# Fitting a nanobody to a hydrophobic patch among charged residues

This site poses a mixed chemical problem: exposed hydrophobic side chains on β-strands lie beside charged loops and a polar helical stretch, so a binder has to cover the former while accommodating the latter. The target was a Phage-Barnase-EndoU-ColicinE5/D-RelE like nuclease 3 domain-containing protein from Candidatus Hadarchaeia, possibly just one domain of it. All structures and outcomes here were computed, and none was measured.

Target sequence: MILLGASKFPRYKEPPLKTWAGDLKSIKSVFGKDVVLDSSTVKQILRGHPEMAKLRDLKESISLAVACPDFVFRGRYGENIAARKIEAGAFEGRWMMVPYEEGGRVKTAFIVSSVENIKKVVLWKR

Starting nanobody: QLQLVETGGGLVKPGGSLRLSCVVSGFTDNDYWDAWVRQAPGKELEWVSSIFPGLDSTYYEDSVKGRFTISTDNAKNTLYLQMSSLKPEDTAVYYCARKAVTVANYEYWGQGTQVTVSS

Numbering is sequential along each chain and follows no antibody scheme. Every mutation was in the binder, and each mutant was built from and compared with the incumbent, the best design up to that point.

## 1. W33→V

W33, in CDR1, rested against the target's H49 and F110. With valine installed, the binder was predicted to be far inferior.

V33 only grazed target H49 and no longer reached F110, while binder L55 lost target I118. Binder F52 picked up contact with H49, but that probably could not replace the broad indole surface.

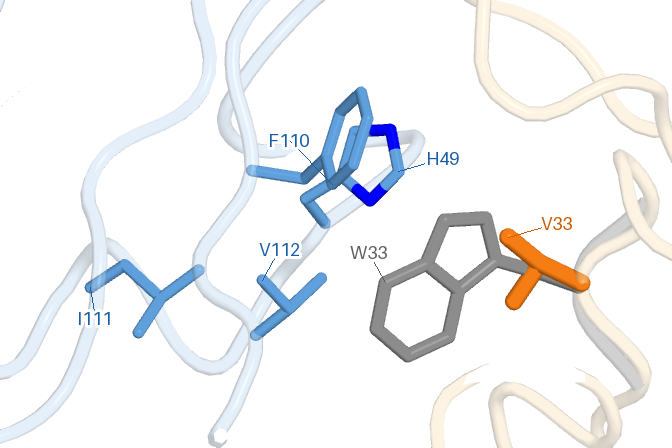
W33→V beside target H49 and F110, with the old side chain gray, the new one orange and target residues blue. Only one of the repeated predictions is pictured each time, with dashes for its possible hydrogen bonds; the description keeps to bonds found in a majority of the models.

## 2. N30→R

N30, also in CDR1, hydrogen-bonded to target Y77. The arginine variant was predicted to associate less readily than the incumbent.

R30 kept the hydrogen bond and added packing on Y77, while framework W109 lost target K8. These contacts hardly explained the result, though a positive charge near target R76 may have been unfavorable.

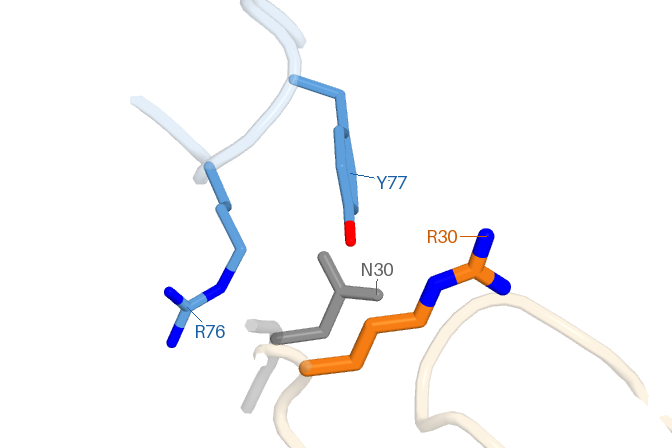
N30→R with target R76 and Y77.

## 3. L55→P + Y59→Q

In CDR2, L55 covered target V112 and I118. Y59 lay against target E51, F91, R94 and I111, hydrogen-bonding to R94 and the I111 backbone. The pair was flagged for a large predicted affinity loss.

No reliable bound structure emerged. Proline could have distorted the loop and glutamine lacks the aromatic ring, but their effects could not be separated.

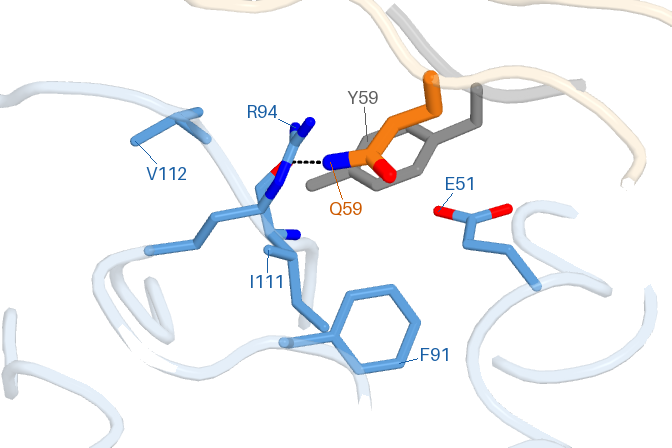
Y59→Q among target E51, F91, R94 and I111.

## 4. D31→K

D31, in CDR1, formed salt bridges with target R76 and K120. With lysine in its place, the model predicted a much poorer binder.

The mutant could not be placed on the target with confidence. Reversing the charge likely turned attraction to two basic side chains into repulsion.

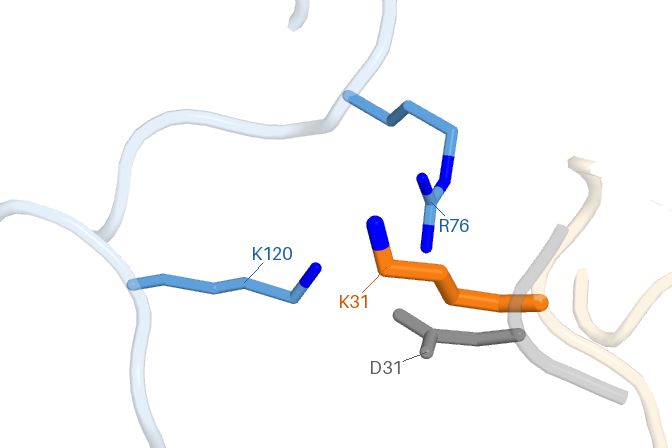
D31→K laid onto the earlier design's pose, near target R76 and K120.

## 5. Y59→W

Y59 joined ring packing to hydrogen bonds with target R94 and the I111 backbone. The tryptophan variant was expected to bind less readily than the incumbent.

W59 kept the same packing partners and the backbone bond, but hydrogen-bonded to target E51 instead of R94. Framework W47 also lost E51. The larger ring apparently fitted, though without reproducing tyrosine's polar geometry.

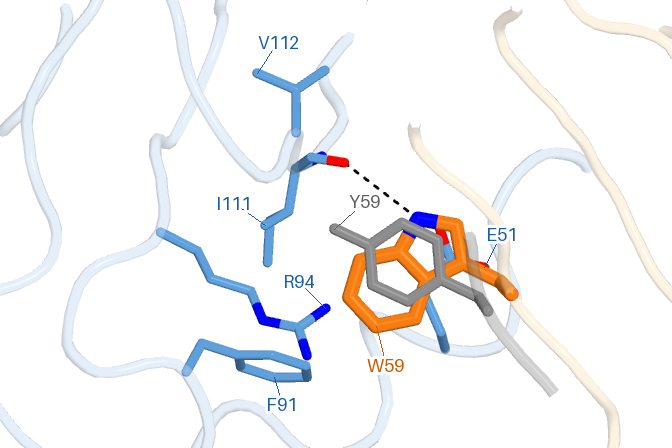
Y59→W among target E51, F91, R94 and I111.

## 6. N105→E

N105, in CDR3, made only glancing contact with target R47. This mutation was flagged for a predicted affinity gain, and the mutant became the incumbent.

E105 formed a salt bridge with R47 and leaned on target Q44, while binder A104 gained target I45. Glutamate's extra reach and negative charge probably turned a near miss into a useful pairing.

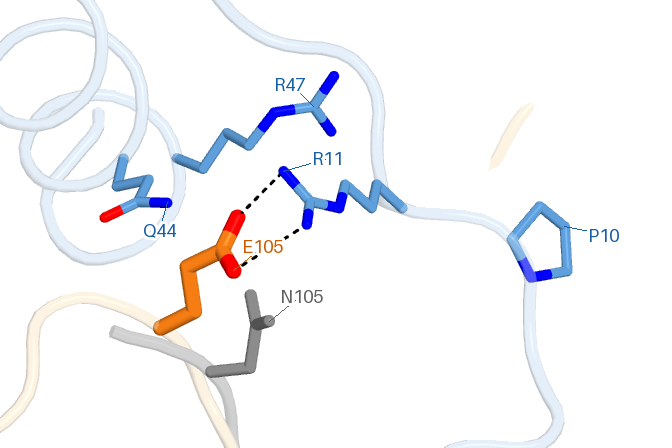
N105→E with target Q44 and R47.

## 7. N30→Y + D31→W

In the new incumbent, N30 just brushed target R76 and Y77, and D31 paired with target K120. With both aromatics installed, the binder was predicted to be far inferior.

The complex was too uncertain to read contacts from. Losing the acid was a plausible cause, although two bulky neighbors might also have crowded CDR1.

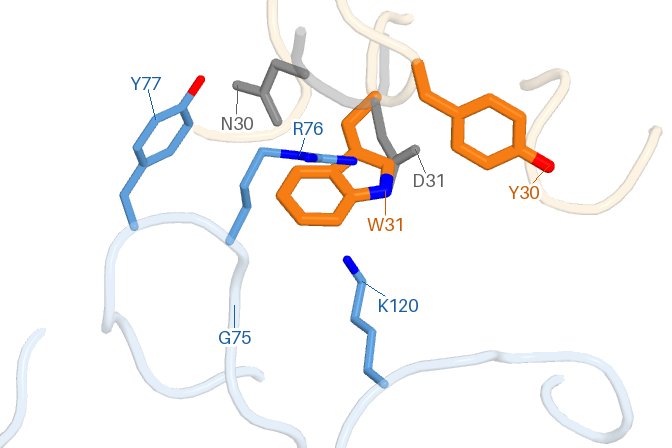
N30→Y + D31→W laid onto the earlier design's pose, beside target R76, Y77 and K120.

## 8. N30→S + Y59→P

N30 sat at the fringe of target R76 and Y77, whereas Y59 was closely engaged with target E51, F91, R94 and I111. This variant was predicted to associate far less readily than the incumbent.

Modelling found no dependable binding arrangement. Proline was the likelier culprit, since it removed the phenol and tends to disrupt strands, but serine was not tested alone.

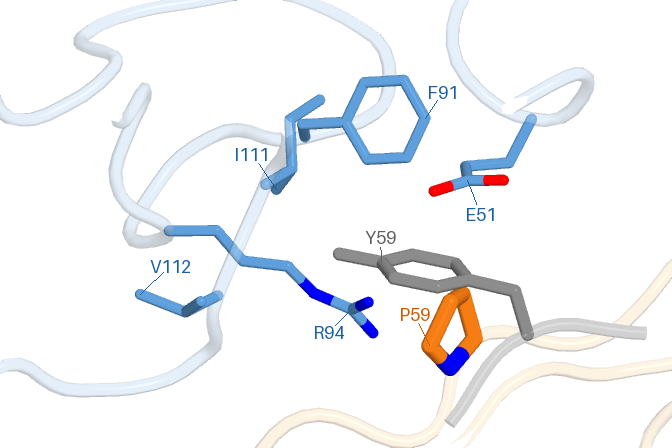
Y59→P with target E51, F91, R94 and I111.

## 9. D29→F + E105→P

D29, in CDR1, hydrogen-bonded to target Y77, and E105 engaged target Q44 and R47. The calculation flagged a large affinity loss.

F29 scarcely reached Y77, and P105 had no consistent partner. Binder F52 also lost target F110, and binder A104 lost target I45. Both mutations removed polar contacts, so either could have contributed.

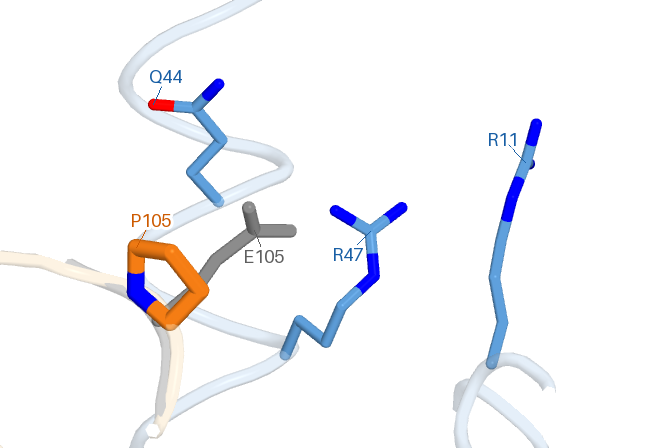
E105→P near target R11, Q44 and R47.

## 10. V103→S

V103, in CDR3, hydrogen-bonded through its backbone to target T108. With serine installed, the binder was expected to be inferior.

S103 held no lasting contact, binder A104 lost target I45, and binder E105 lost target Q44 and R47. Since serine offers the same backbone groups, the branched valine may have been holding this stretch of loop in shape.

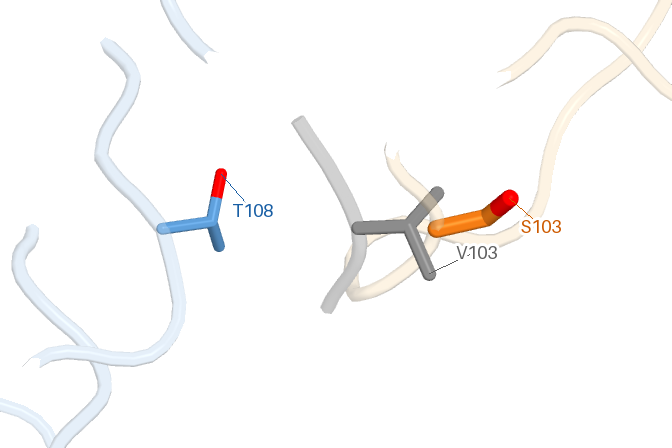
V103→S beside target T108.

## 11. Y59→K

Y59 still packed around target F91 and bonded to target R94 and the I111 backbone. The lysine variant was predicted to bind far less readily than the incumbent.

There was no trustworthy pose to inspect. Lysine presumably suffered both from lacking a ring and from bringing positive charge near R94, even with the target's acidic E51 nearby.

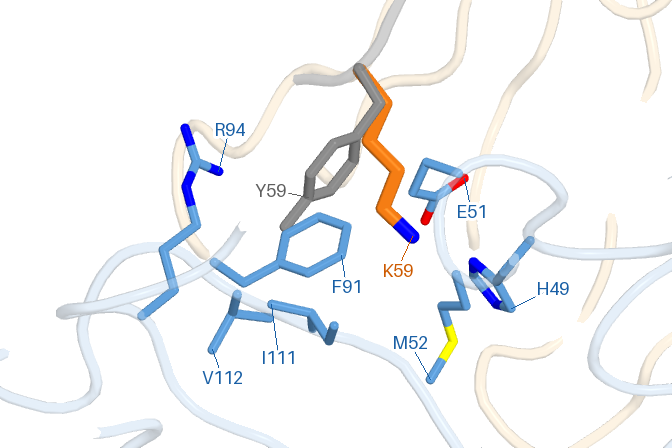
Y59→K laid onto the earlier design's pose, among target E51, F91, R94 and I111.

## 12. N30→D + F52→Y

N30 lightly touched target R76 and Y77, while F52, in CDR2, lay on target F110 and V112. The pair was flagged for a predicted gain in affinity, and both were carried forward.

Y52 kept the same partners and D30 had no stable contact, so the contacts left the gain unexplained. Extra negative charge near a basic patch might have helped, but neither mutation could be credited alone.

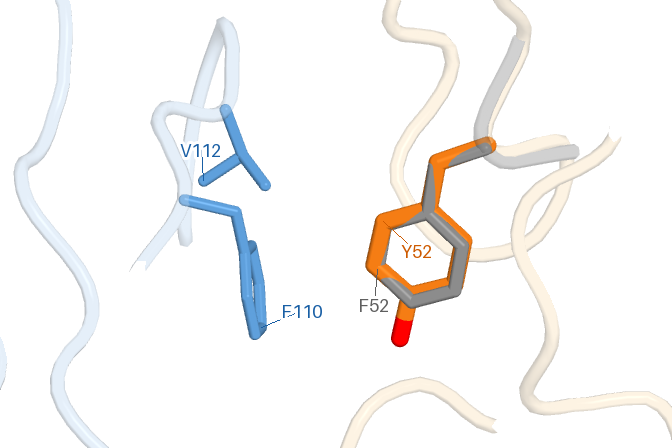
F52→Y against target F110 and V112.

## 13. D31→Q

D31 retained its salt bridge to target K120. With glutamine installed, the binder was predicted to be far inferior.

Q31 found no steady partner, and binder Y59 lost its packing on target R94. Even a neutral replacement was costly, suggesting that the carboxylate itself mattered and that the neighboring D30 could not stand in for it.

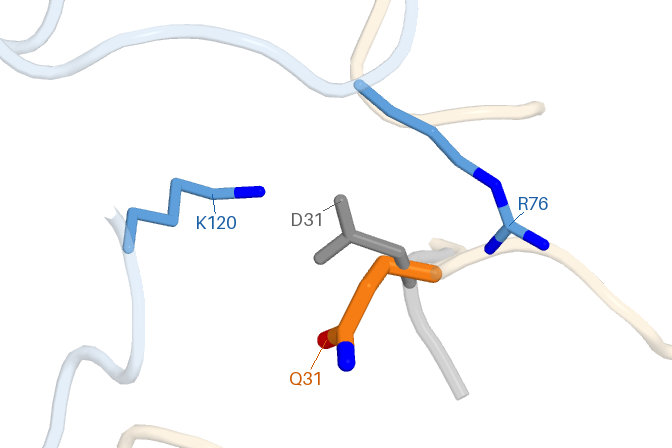
D31→Q near target R76 and K120.

## 14. L55→I

L55 rested on target V112 and I118. The isoleucine variant was modelled as associating less readily than the incumbent.

I55 touched the same residues, but the pose shifted, adding contacts from binder D29, W47 and S57 to target R76, Y12 and S113, respectively. Those additions did not account for a loss; branching closer to the backbone may have fitted less comfortably.

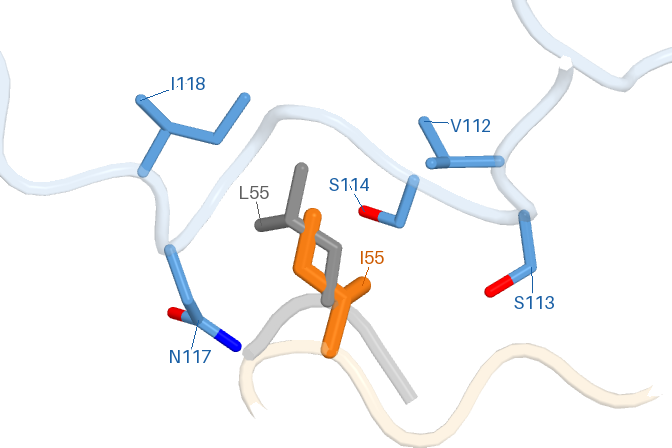
L55→I with target V112, S113 and I118.

## 15. V101→I

V101, in CDR3, sat against target F110. The prediction flagged an affinity gain, making this mutant the incumbent.

I101 stayed on F110 as the pose shifted. The backbone of binder D29 bonded to target R76, and binder D30 settled against R76, though close to the like-charged target E79. The extra carbon may have improved packing directly or helped by repositioning CDR1.

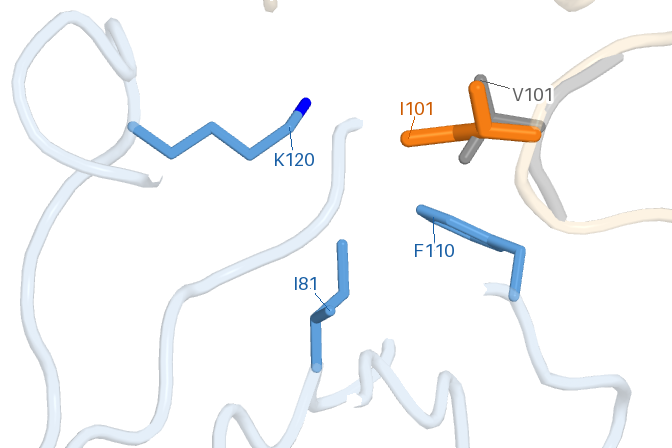
V101→I with target I81, F110 and K120.

## 16. S57→T + E107→D

S57, in CDR2, touched target V112 and hydrogen-bonded to the target's S113 backbone; E107, in CDR3, had no regular partner. With both mutations installed, the binder was predicted to be about equivalent, so the incumbent stayed.

T57 preserved both interactions, presumably because it is also small and carries a hydroxyl, and D107 remained unengaged. Binder D29 and D30 lost target R76, but D30 also escaped target E79, which may have compensated.

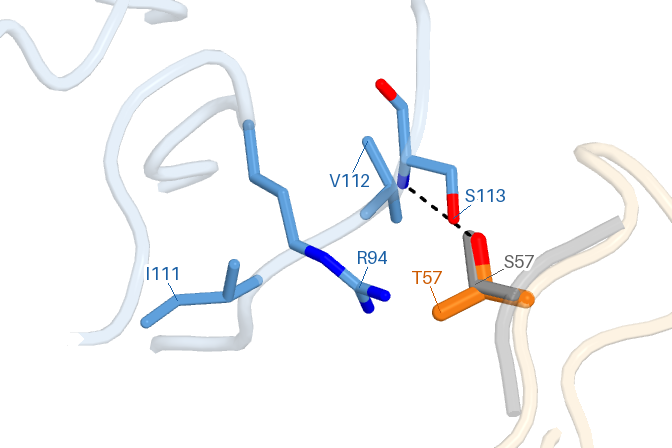
S57→T beside target V112 and S113.

## 17. I101→W

I101 packed against target F110. The tryptophan variant was predicted to associate less readily than the incumbent.

W101 spread across target I81, M97, F110 and K120. Binder D30 traded a salt bridge with K120 for one with target R76, and framework E44 gained one with target R11. The broader contact brought no net benefit, perhaps because the indole crowded the area around K120.

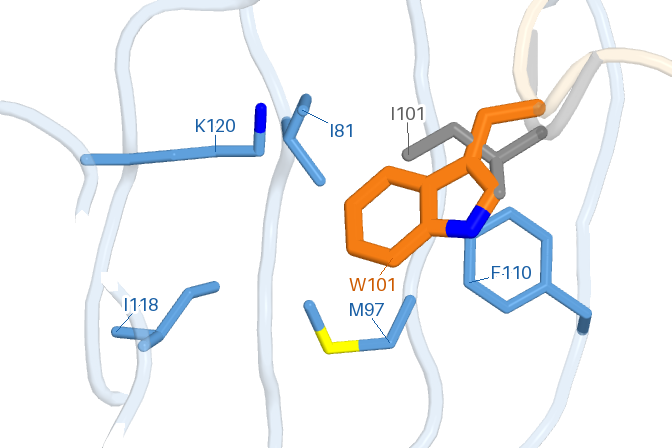
I101→W among target I81, M97, F110 and K120.

## The best design and what this target wants

The overall best was mutant 15, carrying N30→D + F52→Y + V101→I + N105→E. It was predicted to bind far better than the start, with a confidently modelled interface.

Final sequence: QLQLVETGGGLVKPGGSLRLSCVVSGFTDDDYWDAWVRQAPGKELEWVSSIYPGLDSTYYEDSVKGRFTISTDNAKNTLYLQMSSLKPEDTAVYYCARKAITVAEYEYWGQGTQVTVSS

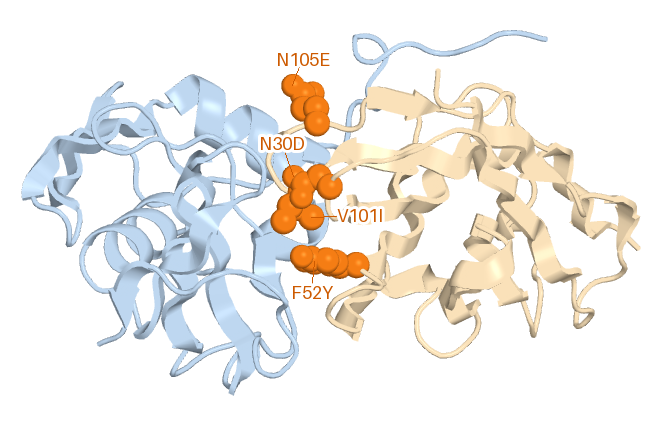
The whole final complex, with the target pale blue, the binder pale orange and side chains that differ from the start as orange spheres.

The predictions favored a closely fitted hydrophobic center: a broad aromatic at binder position 33 over target H49 and F110, an aromatic at 52 over target F110 and V112, leucine at 55 against target V112 and I118, and isoleucine at 101 on F110. At binder position 59 they preferred tyrosine, which both packed and hydrogen-bonded to target R94 and the I111 backbone.

Around that center, they favored acids facing the target's bases, especially binder D31 for target K120 and binder E105 for target R47. Valine at binder position 103 appeared to support CDR3, while serine or threonine served at 57. Binder D30 and Y52 were supported only as a pair.

The models argued against removing the charge at binder position 31, putting basic residues at 30, 31 or 59, shrinking W33 and oversizing 59 or 101. Every proline mutant also fared badly, though each carried a second mutation. Throughout, predicted binding seemed to follow shape and charge matching more than the sheer extent of contact.